The target is an AlpA family transcriptional regulator from Oxalobacteraceae.

Target sequence: MTTTKKFLRLPAVIEATGWSRATIWRKVKAGVLPAPIPIGPKSIAWDAEEIAQWQQRCIDARRGVA

Starting antibody Fv, with heavy (H:) and light (L:) chains each numbered sequentially: VH: EVQLVQSGAELKKPGESLKISCKASGYDFLQHVIVWVRQMPGEGLEWMGSIFPMFDQTRYSLSFEGRVTFSVDKSTTTAYLQWSSLKVSDSAIYYCARIVDTGSGPLYFDPWGQGTLVTVSS VL: DIVMTQSPSSLSASVGDRVTITCRASQSISNELNWYQQKPGKAPKVLIYAASNLQSGIPSRFSGSGSGSHFTLTISSLQPEDFATYYCQEYYSITSLTFGQGTKVEIK

Predicted complex (target, then binder):
């Protein structure tokens, strides 16, 4: 039995980061925030685990990076 | 002064490995994404991908995924581009550049390294 | 996929001439376009960002305009040091960053 992947749509990523829509796209374009995955012809989503790991790296950097 | 200084020209044979460097100075290396750009002889500029040094987070263009590896050494503020097995078609000039993110504004590349010429021939 | 097409591919002009280079995107990219200059044997450098903003240290004879899918770089009075190749570059796409094929400017 395999565990299905959980996807986040843009509103959930806005809530998770506290960033505006424009900021999220700028951070994706810059390579700071993980890129979304195409899930259909005009549909995208983020891997929830990838976002969670990214958030953990932000937390760790604050505690371990000046 | 913000600078990116790249390693010197390389003359290699097909099948050899190679790692070239891009030493950053004059800014907070961990906070800024580094991009790699290829320029084949007599041709234009081609984005290869990027690395965010704080997280070791890489992004590759489809043309280069699986072909090259980006890495950083945080202690020496140096970014690296490497191949496990060079091909003649890898002969080009390779640039590193810093992404400038003004917070609410544009994304552009500044500064650029001086480029590293890689020549792969039998 | 966004295709960036520059025109002309090359041009020759005299010192003092007004030079205009165009860049067309295959779709609207708003104002998310940069212009770079590359002199022979040198790394590129940014001239204009966000379609129309002149980078610090770049002479005021350089200007950029346009939005949507049609953009121009203008050199109001060409100088000998402007012999170079000019590239537009979009940063609208989330999957790649695409440069135009370049415009080579030669001084007569």
């Amino acid at each position: 039995m395999t565990t299905t992947k959980k996807f986040l749509r843009l509103p959930a990523v806005i809530e998770a980061t506290g960033w505006s829509r424009a900021t999220i796209w700028r951070k994706v374009k810059a390579g700071v925030l993980p890129a979304p995955i195409p899930i259909g012809p005009k549909s995208i989503a983020w891997d929830a685990e990838e976002i969670a790991q990214w958030q953990q790296r932000c937390i760790d950097a604050r505690r371990g990076v000046a | 002064e913000v600078q990116l200084v790249q390693s010197g020209a390389e003359l290699k044979k097909p099948g050899e490995s190679l790692k070239i460097s891009c030493k950053a100075s004059g800014y907070d290396f961990l906070q800024h994404v580094i991009v790699w750009v290829r320029q084949m002889p007599g041709e234009g500029l081609e984005w290869m991908g990027s690395i965010f040094p704080m997280f070791d987070q890489t992004r590759y263009s489809l043309s280069f995924e699986g072909r090259v590896t980006f890495s950083v050494d945080k202690s020496t503020t140096t970014a690296y581009l490497q191949w496990s097995s060079l091909k003649v078609s890898d002969s080009a000039i390779y640039y590193c550049a810093r992404i400038v993110d003004t917070g609410s504004g544009p994304l552009y590349f500044d500064p650029w390294g001086q480029g590293t010429l890689v020549t792969v021939s039998s | 996929d966004i295709v960036m097409t520059q025109s002309p591919s090359s041009l020759s002009a005299s010192v003092g001439d007004r030079v205009t280079i165009t860049c067309r995107a295959s779709q609207s990219i708003s104002n998310e376009l940069n212009w770079y200059q590359q002199k022979p044997g040198k790394a590129p450098k940014v001239l204009i960002y966000a379609a129309s903003n002149l980078q610090s240290g770049i002479p005021s004879r350089f200007s950029g305009s346009g939005s949507g899918s049609h953009f121009t770089l203008t050199i109001s009075s060409l100088q000998p040091e402007d012999f170079a190749t000019y590239y537009c570059q979009e940063y609208y796409s989330i999957t790649s960053l695409t440069f135009g094929q370049g415009t080579k400017v030669e001084i007569k």

Every structure and binding outcome here is computed, and none comes from measurement.

Problem: What does histidine in place of L:Leu97 do?

Solution: It is predicted to stabilize the complex. Leucine at this CDR-L3 position has no steady contact, whereas histidine rests against target Lys29 and hydrogen-bonds to its backbone. That probably outweighs L:Ile94 losing touch with the same lysine. The mutation is kept.

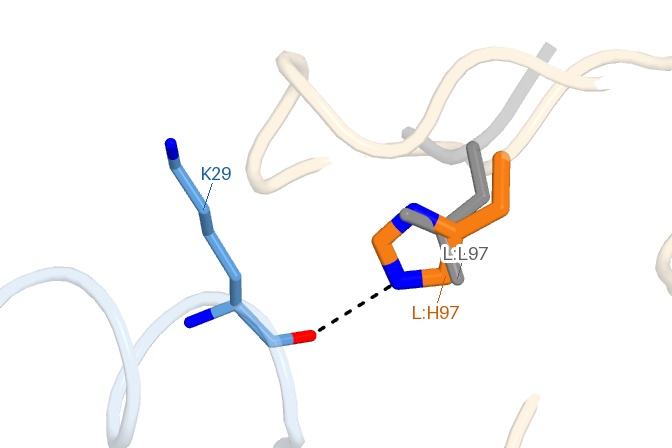
Histidine (orange) in place of L:Leu97 (gray), with target Lys29 (blue). Here and below, any dashes link polar atoms that lie close in one sampled model; the text counts only contacts that most of the models share.

Problem: How does a mutant fare with tyrosine in place of H:Phe55, asparagine in place of H:Arg59 and lysine in place of L:Glu32?

Solution: It is expected to be a much weaker binder than the best design so far. Tyrosine still packs against the target, but asparagine trades arginine's bonds to the target backbone at Val28 and Leu33 for one at Gly31. Lysine removes the salt bridge to target Lys29 and may repel it. No single mutation can be blamed.

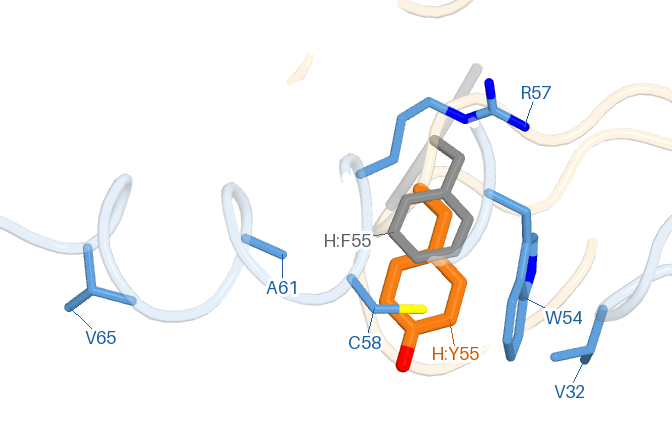
Tyrosine in place of H:Phe55, with target Trp54, Arg57 and Cys58.

Problem: Does leucine in place of L:Ile94 matter?

Solution: The modelled interaction gets stronger. Leucine retains isoleucine's contacts with target Trp25, Val28 and Pro36 and also reaches Lys29, perhaps because branching farther from the backbone fits this largely nonpolar patch. It is carried forward.

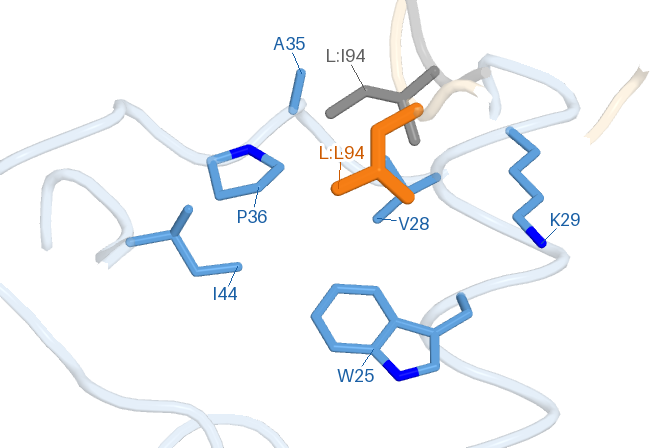
Leucine in place of L:Ile94, with target Trp25, Val28, Lys29 and Pro36.

Problem: What follows from leucine in place of H:Phe55, phenylalanine in place of H:Gln57 and arginine in place of H:Thr102?

Solution: The combination is predicted to be advantageous and becomes the best design so far. In CDR-H2, leucine preserves packing against target Trp54, Arg57 and Cys58. Glutamine's hydrogen bonds give way to a ring lying along the target loop from Gly31 to Pro34, plausibly burying nonpolar surface. Arginine only grazes target Arg26.

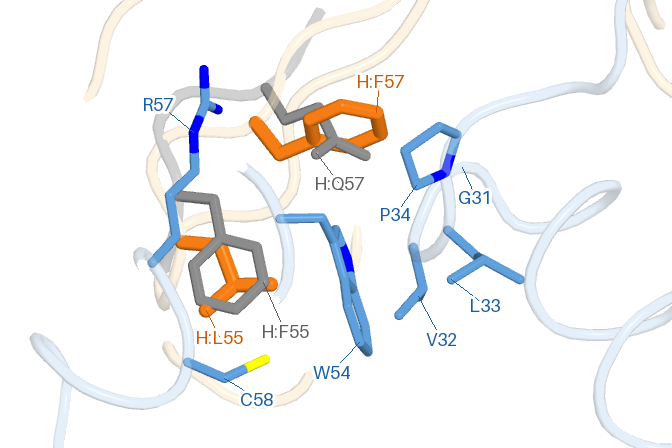
Phenylalanine in place of H:Gln57 and leucine in place of H:Phe55, with target Gly31 to Pro34, Trp54, Arg57 and Cys58.

Problem: What about tyrosine in place of H:Phe52, phenylalanine in place of H:Leu55 and leucine in place of H:Ser104?

Solution: Together they are expected to hurt badly. Tyrosine keeps target Val32 but loses Val65, phenylalanine shifts its packing, and leucine finds no steady partner. In CDR-H1, H:Asp28 and H:Gln31 lose their polar links to the target's C-terminal tail.

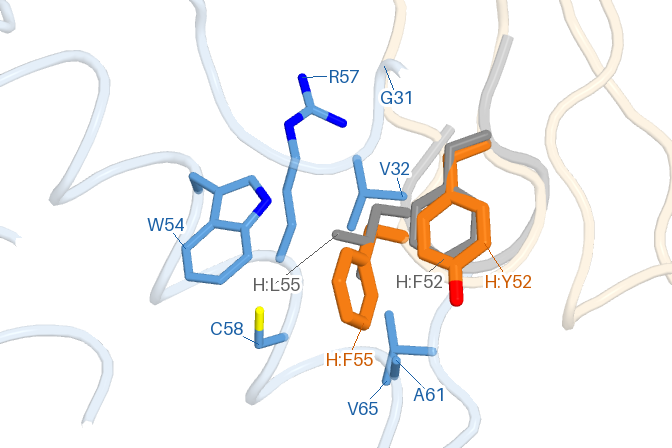
Phenylalanine in place of H:Leu55 and tyrosine in place of H:Phe52, with target Val32, Trp54 and Val65.

Problem: What happens with proline in place of H:Leu55, glycine in place of H:Arg59 and glutamine in place of H:Arg102?

Solution: The modelled interaction gets far weaker. Proline misses target Trp54, and glycine has no side chain to bond with the backbone of target Val28 and Leu33. These losses probably matter more than the glutamine, which is as peripheral as the arginine it replaces.

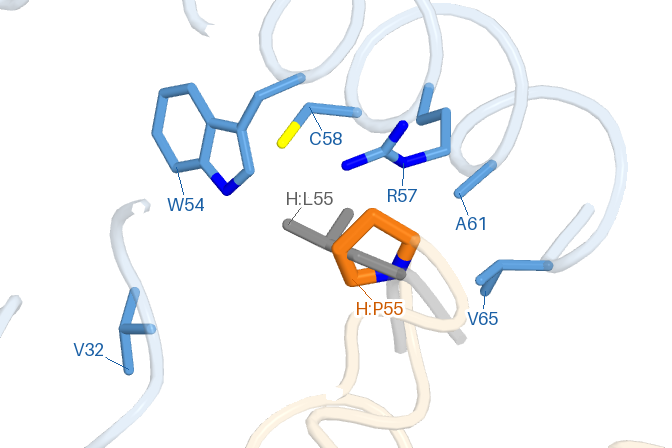
Proline in place of H:Leu55, with target Trp54, Arg57 and Cys58.

Problem: How do leucine in place of H:Phe57, glycine in place of H:Ser104 and leucine in place of L:Tyr92 perform?

Solution: They are predicted to destabilize the complex. H:Leu57 covers less of the target loop, missing Gly31, while the other two positions remain marginal. Elsewhere, H:Asp101 loses its salt bridge to target Lys27.

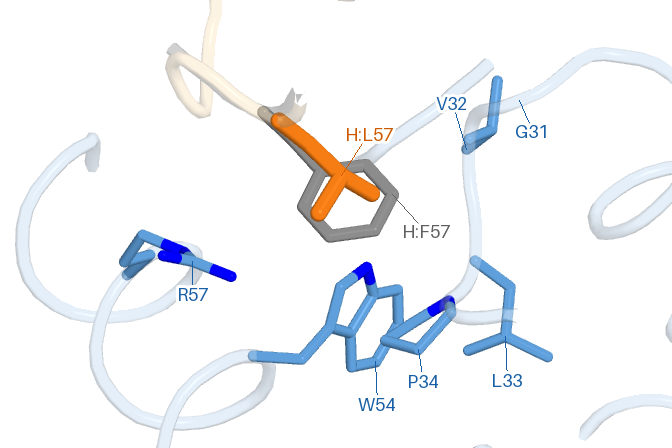
Leucine in place of H:Phe57, with target Gly31 to Pro34.

Problem: What does glycine in place of H:Ser104 do alone?

Solution: It is predicted to be tolerated, without gain, so serine stays. Either residue only skims target Arg26, although neighboring H:Gly103 loses its hydrogen bond there. The previous setback therefore probably involves the leucines.

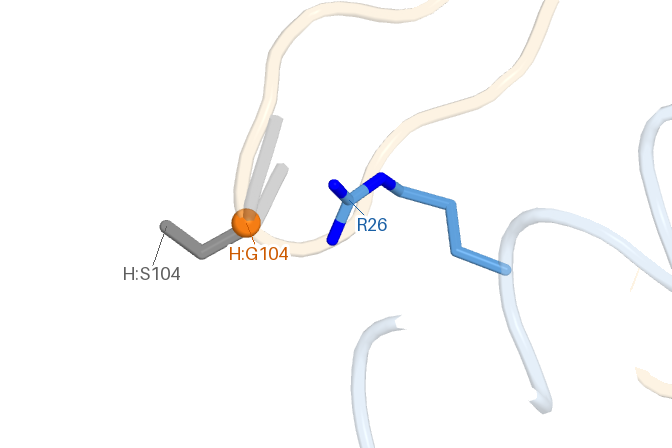
Glycine in place of H:Ser104, with target Arg26.

Problem: What results from methionine in place of H:Gln31, valine in place of H:Phe57 and phenylalanine in place of L:His97?

Solution: This mutant is expected to be a far weaker binder. Methionine lies against the target's tail but cannot reproduce glutamine's bonds to the Gly64 and Ala66 backbone. Valine hardly reaches the target loop, and phenylalanine forfeits histidine's bond to target Lys29. Any of these could contribute.

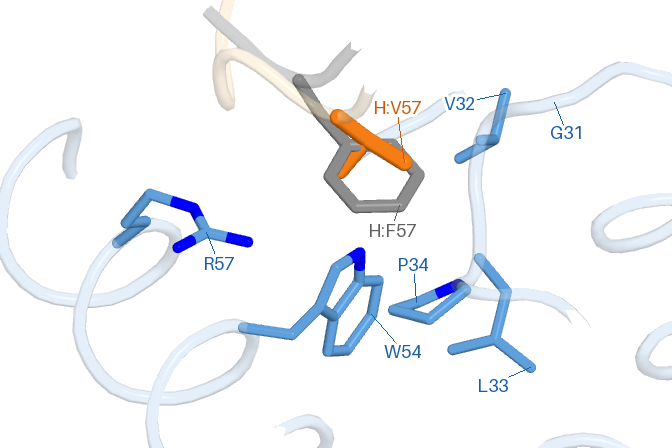
Valine in place of H:Phe57, with target Gly31 to Pro34.

Problem: How does phenylalanine in place of H:Leu55 fare by itself?

Solution: It is expected to hurt. The ring gains target Val32 and Ala61 but leaves Arg57, while H:Asp28 loses its salt bridge to target Arg63 and H:Gln31 its hydrogen bonds to the tail. With H:Phe57 nearby, the extra bulk may disturb how the tail sits.

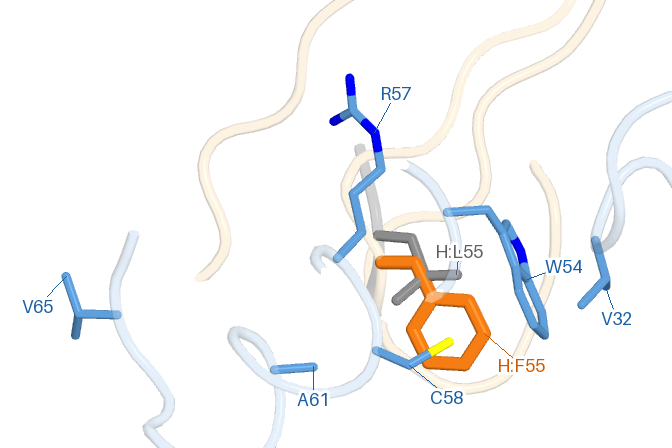
Phenylalanine in place of H:Leu55, with target Val32, Trp54, Arg57 and Ala61.

Problem: What about phenylalanine in place of both H:Leu30 and H:Leu55, with isoleucine in place of H:Phe57?

Solution: The set is predicted to be very damaging. H:Phe30 gains packing against target Arg63, and H:Phe55 a backbone hydrogen bond to target Arg57. However, isoleucine only brushes the target loop, and H:Gln31 again loses its bonds to the tail.

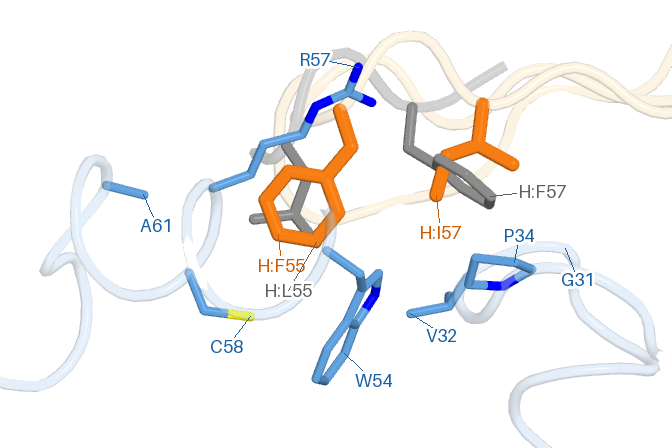
Phenylalanine in place of H:Leu55 and isoleucine in place of H:Phe57, with target Val32, Trp54 and Arg57.

Problem: What is the effect of tryptophan in place of H:Val33?

Solution: The modelled interaction gets much weaker. Valine sits at the edge of contact with target Ala30, Gly31 and Val32. Tryptophan may be too large, but the mutant cannot be placed reliably, so no contacts confirm this.

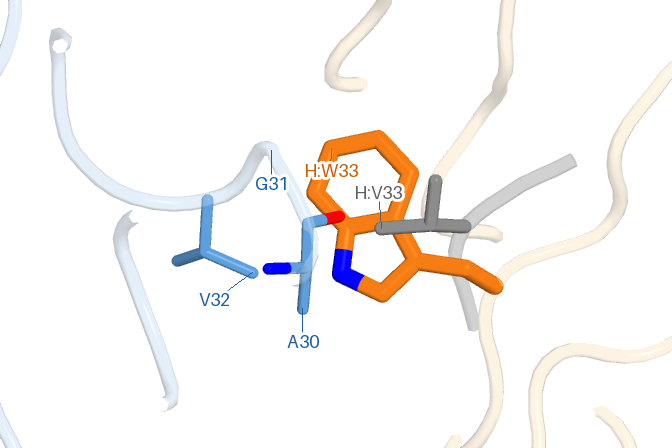
Tryptophan in place of H:Val33, with target Ala30, Gly31 and Val32.

Problem: Does glutamate in place of H:Asp56 matter?

Solution: Predicted binding is about the same, and aspartate stays. The backbone hydrogen bond to target Arg57 fades to a glancing contact, suggesting that it contributes little.

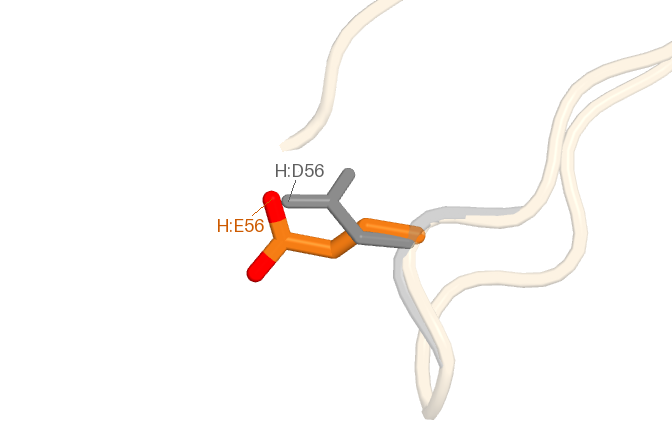
Glutamate in place of H:Asp56.

Problem: What does arginine in place of L:Tyr91 do?

Solution: It is predicted to be damaging. Arginine bonds to the backbone of target Lys29, which tyrosine scarcely meets, but H:Gln31 loses its tail bonds and H:Met54 leaves target Gly64. These distant losses seem to outweigh the local gain.

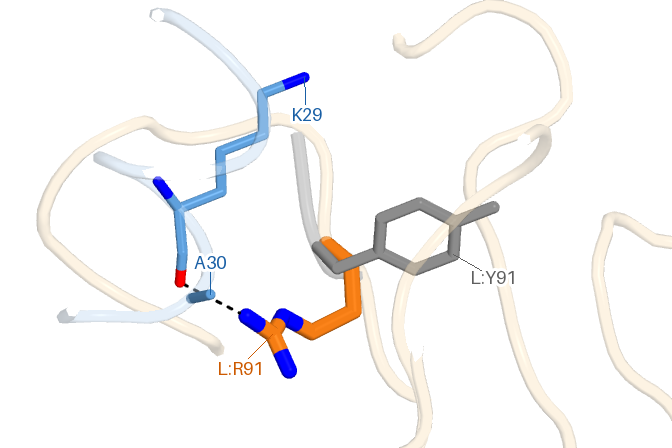
Arginine in place of L:Tyr91, with target Lys29 and Ala30.

Problem: What happens with leucine in place of H:Phe52, valine in place of H:Phe57 and tryptophan in place of H:Ser104?

Solution: They are predicted to destabilize the complex severely. Leucine misses target Val65, valine gives up close packing along the target loop, and tryptophan makes no lasting contact. Shrinking both CDR-H2 aromatics probably leaves nonpolar surface uncovered.

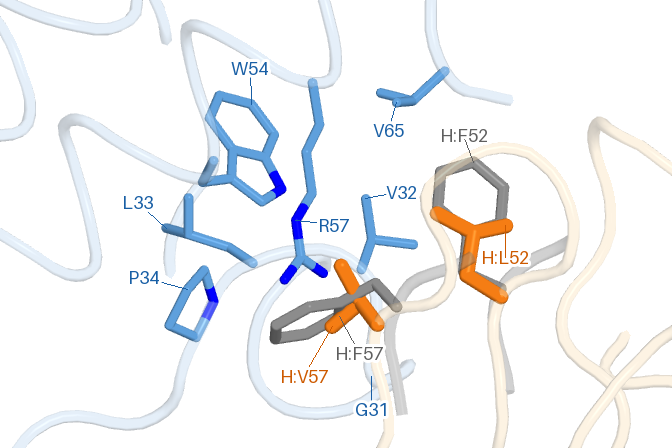
Valine in place of H:Phe57 and leucine in place of H:Phe52, with target Gly31 to Pro34 and Val65.

Problem: How does a mutant fare with tryptophan in place of both H:Asp28 and L:Glu32, and lysine in place of L:Tyr92?

Solution: A much weaker binder is expected. The salt bridges to target Arg63 and Lys29 vanish, along with H:Gln31's tail bonds. L:Trp32 does lean against target Lys29, apparently too little compensation, and the new lysine stays peripheral.

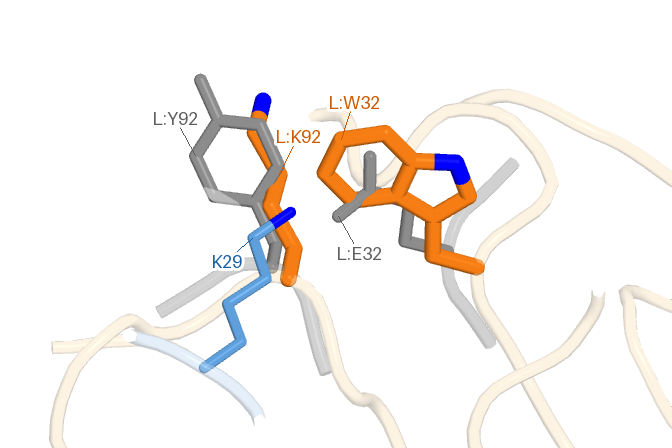
Tryptophan in place of L:Glu32 and lysine in place of L:Tyr92, with target Lys29.

Problem: What follows from glutamate in place of H:Ser104?

Solution: The modelled interaction is essentially unchanged, so the mutation is not kept. Despite its complementary charge, glutamate forms no salt bridge with target Arg26 and only skims it, as serine does.

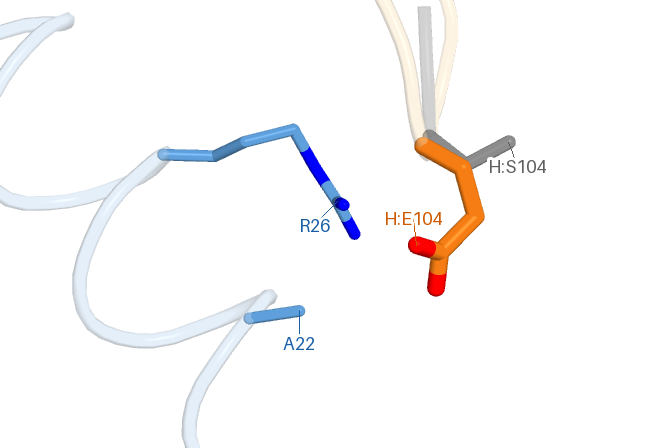
Glutamate in place of H:Ser104, with target Ala22 and Arg26.

The best design overall carries L:Leu94, L:His97, H:Leu55, H:Phe57 and H:Arg102. Its interface is modelled with confidence, and it is expected to be a far stronger binder than the start.

Final sequence: VH: EVQLVQSGAELKKPGESLKISCKASGYDFLQHVIVWVRQMPGEGLEWMGSIFPMLDFTRYSLSFEGRVTFSVDKSTTTAYLQWSSLKVSDSAIYYCARIVDRGSGPLYFDPWGQGTLVTVSS VL: DIVMTQSPSSLSASVGDRVTITCRASQSISNELNWYQQKPGKAPKVLIYAASNLQSGIPSRFSGSGSGSHFTLTISSLQPEDFATYYCQEYYSLTSHTFGQGTKVEIK

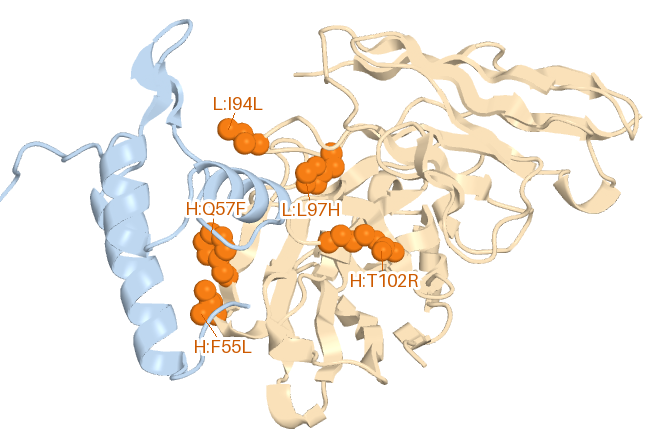
The final complex, with the target pale blue, the binder pale orange and mutated side chains as orange spheres.

Against this target, the predictions favor nonpolar side chains of well-matched size: H:Phe57 along the target's Gly31 to Pro34 loop, H:Phe52 against target Val32 and Val65, H:Leu55 on the helix bearing target Trp54, and L:Leu94 beside target Trp25 and Pro36. Single mutations support the two leucines, while the evidence for the aromatics comes from combined ones.

They also favor side chains that hydrogen-bond to the target's backbone (L:His97, H:Gln31 and H:Arg59) and acids facing its basic residues (H:Asp28, H:Asp101 and L:Glu32), though only the histidine is tested alone. H:Asp56 and H:Ser104 accept the single replacements tried, without benefit. The predictions argue against tryptophan at H:33, phenylalanine at H:55, arginine at L:91 and smaller side chains at H:57, and against new local contacts that come at the expense of the hold on the target's tail.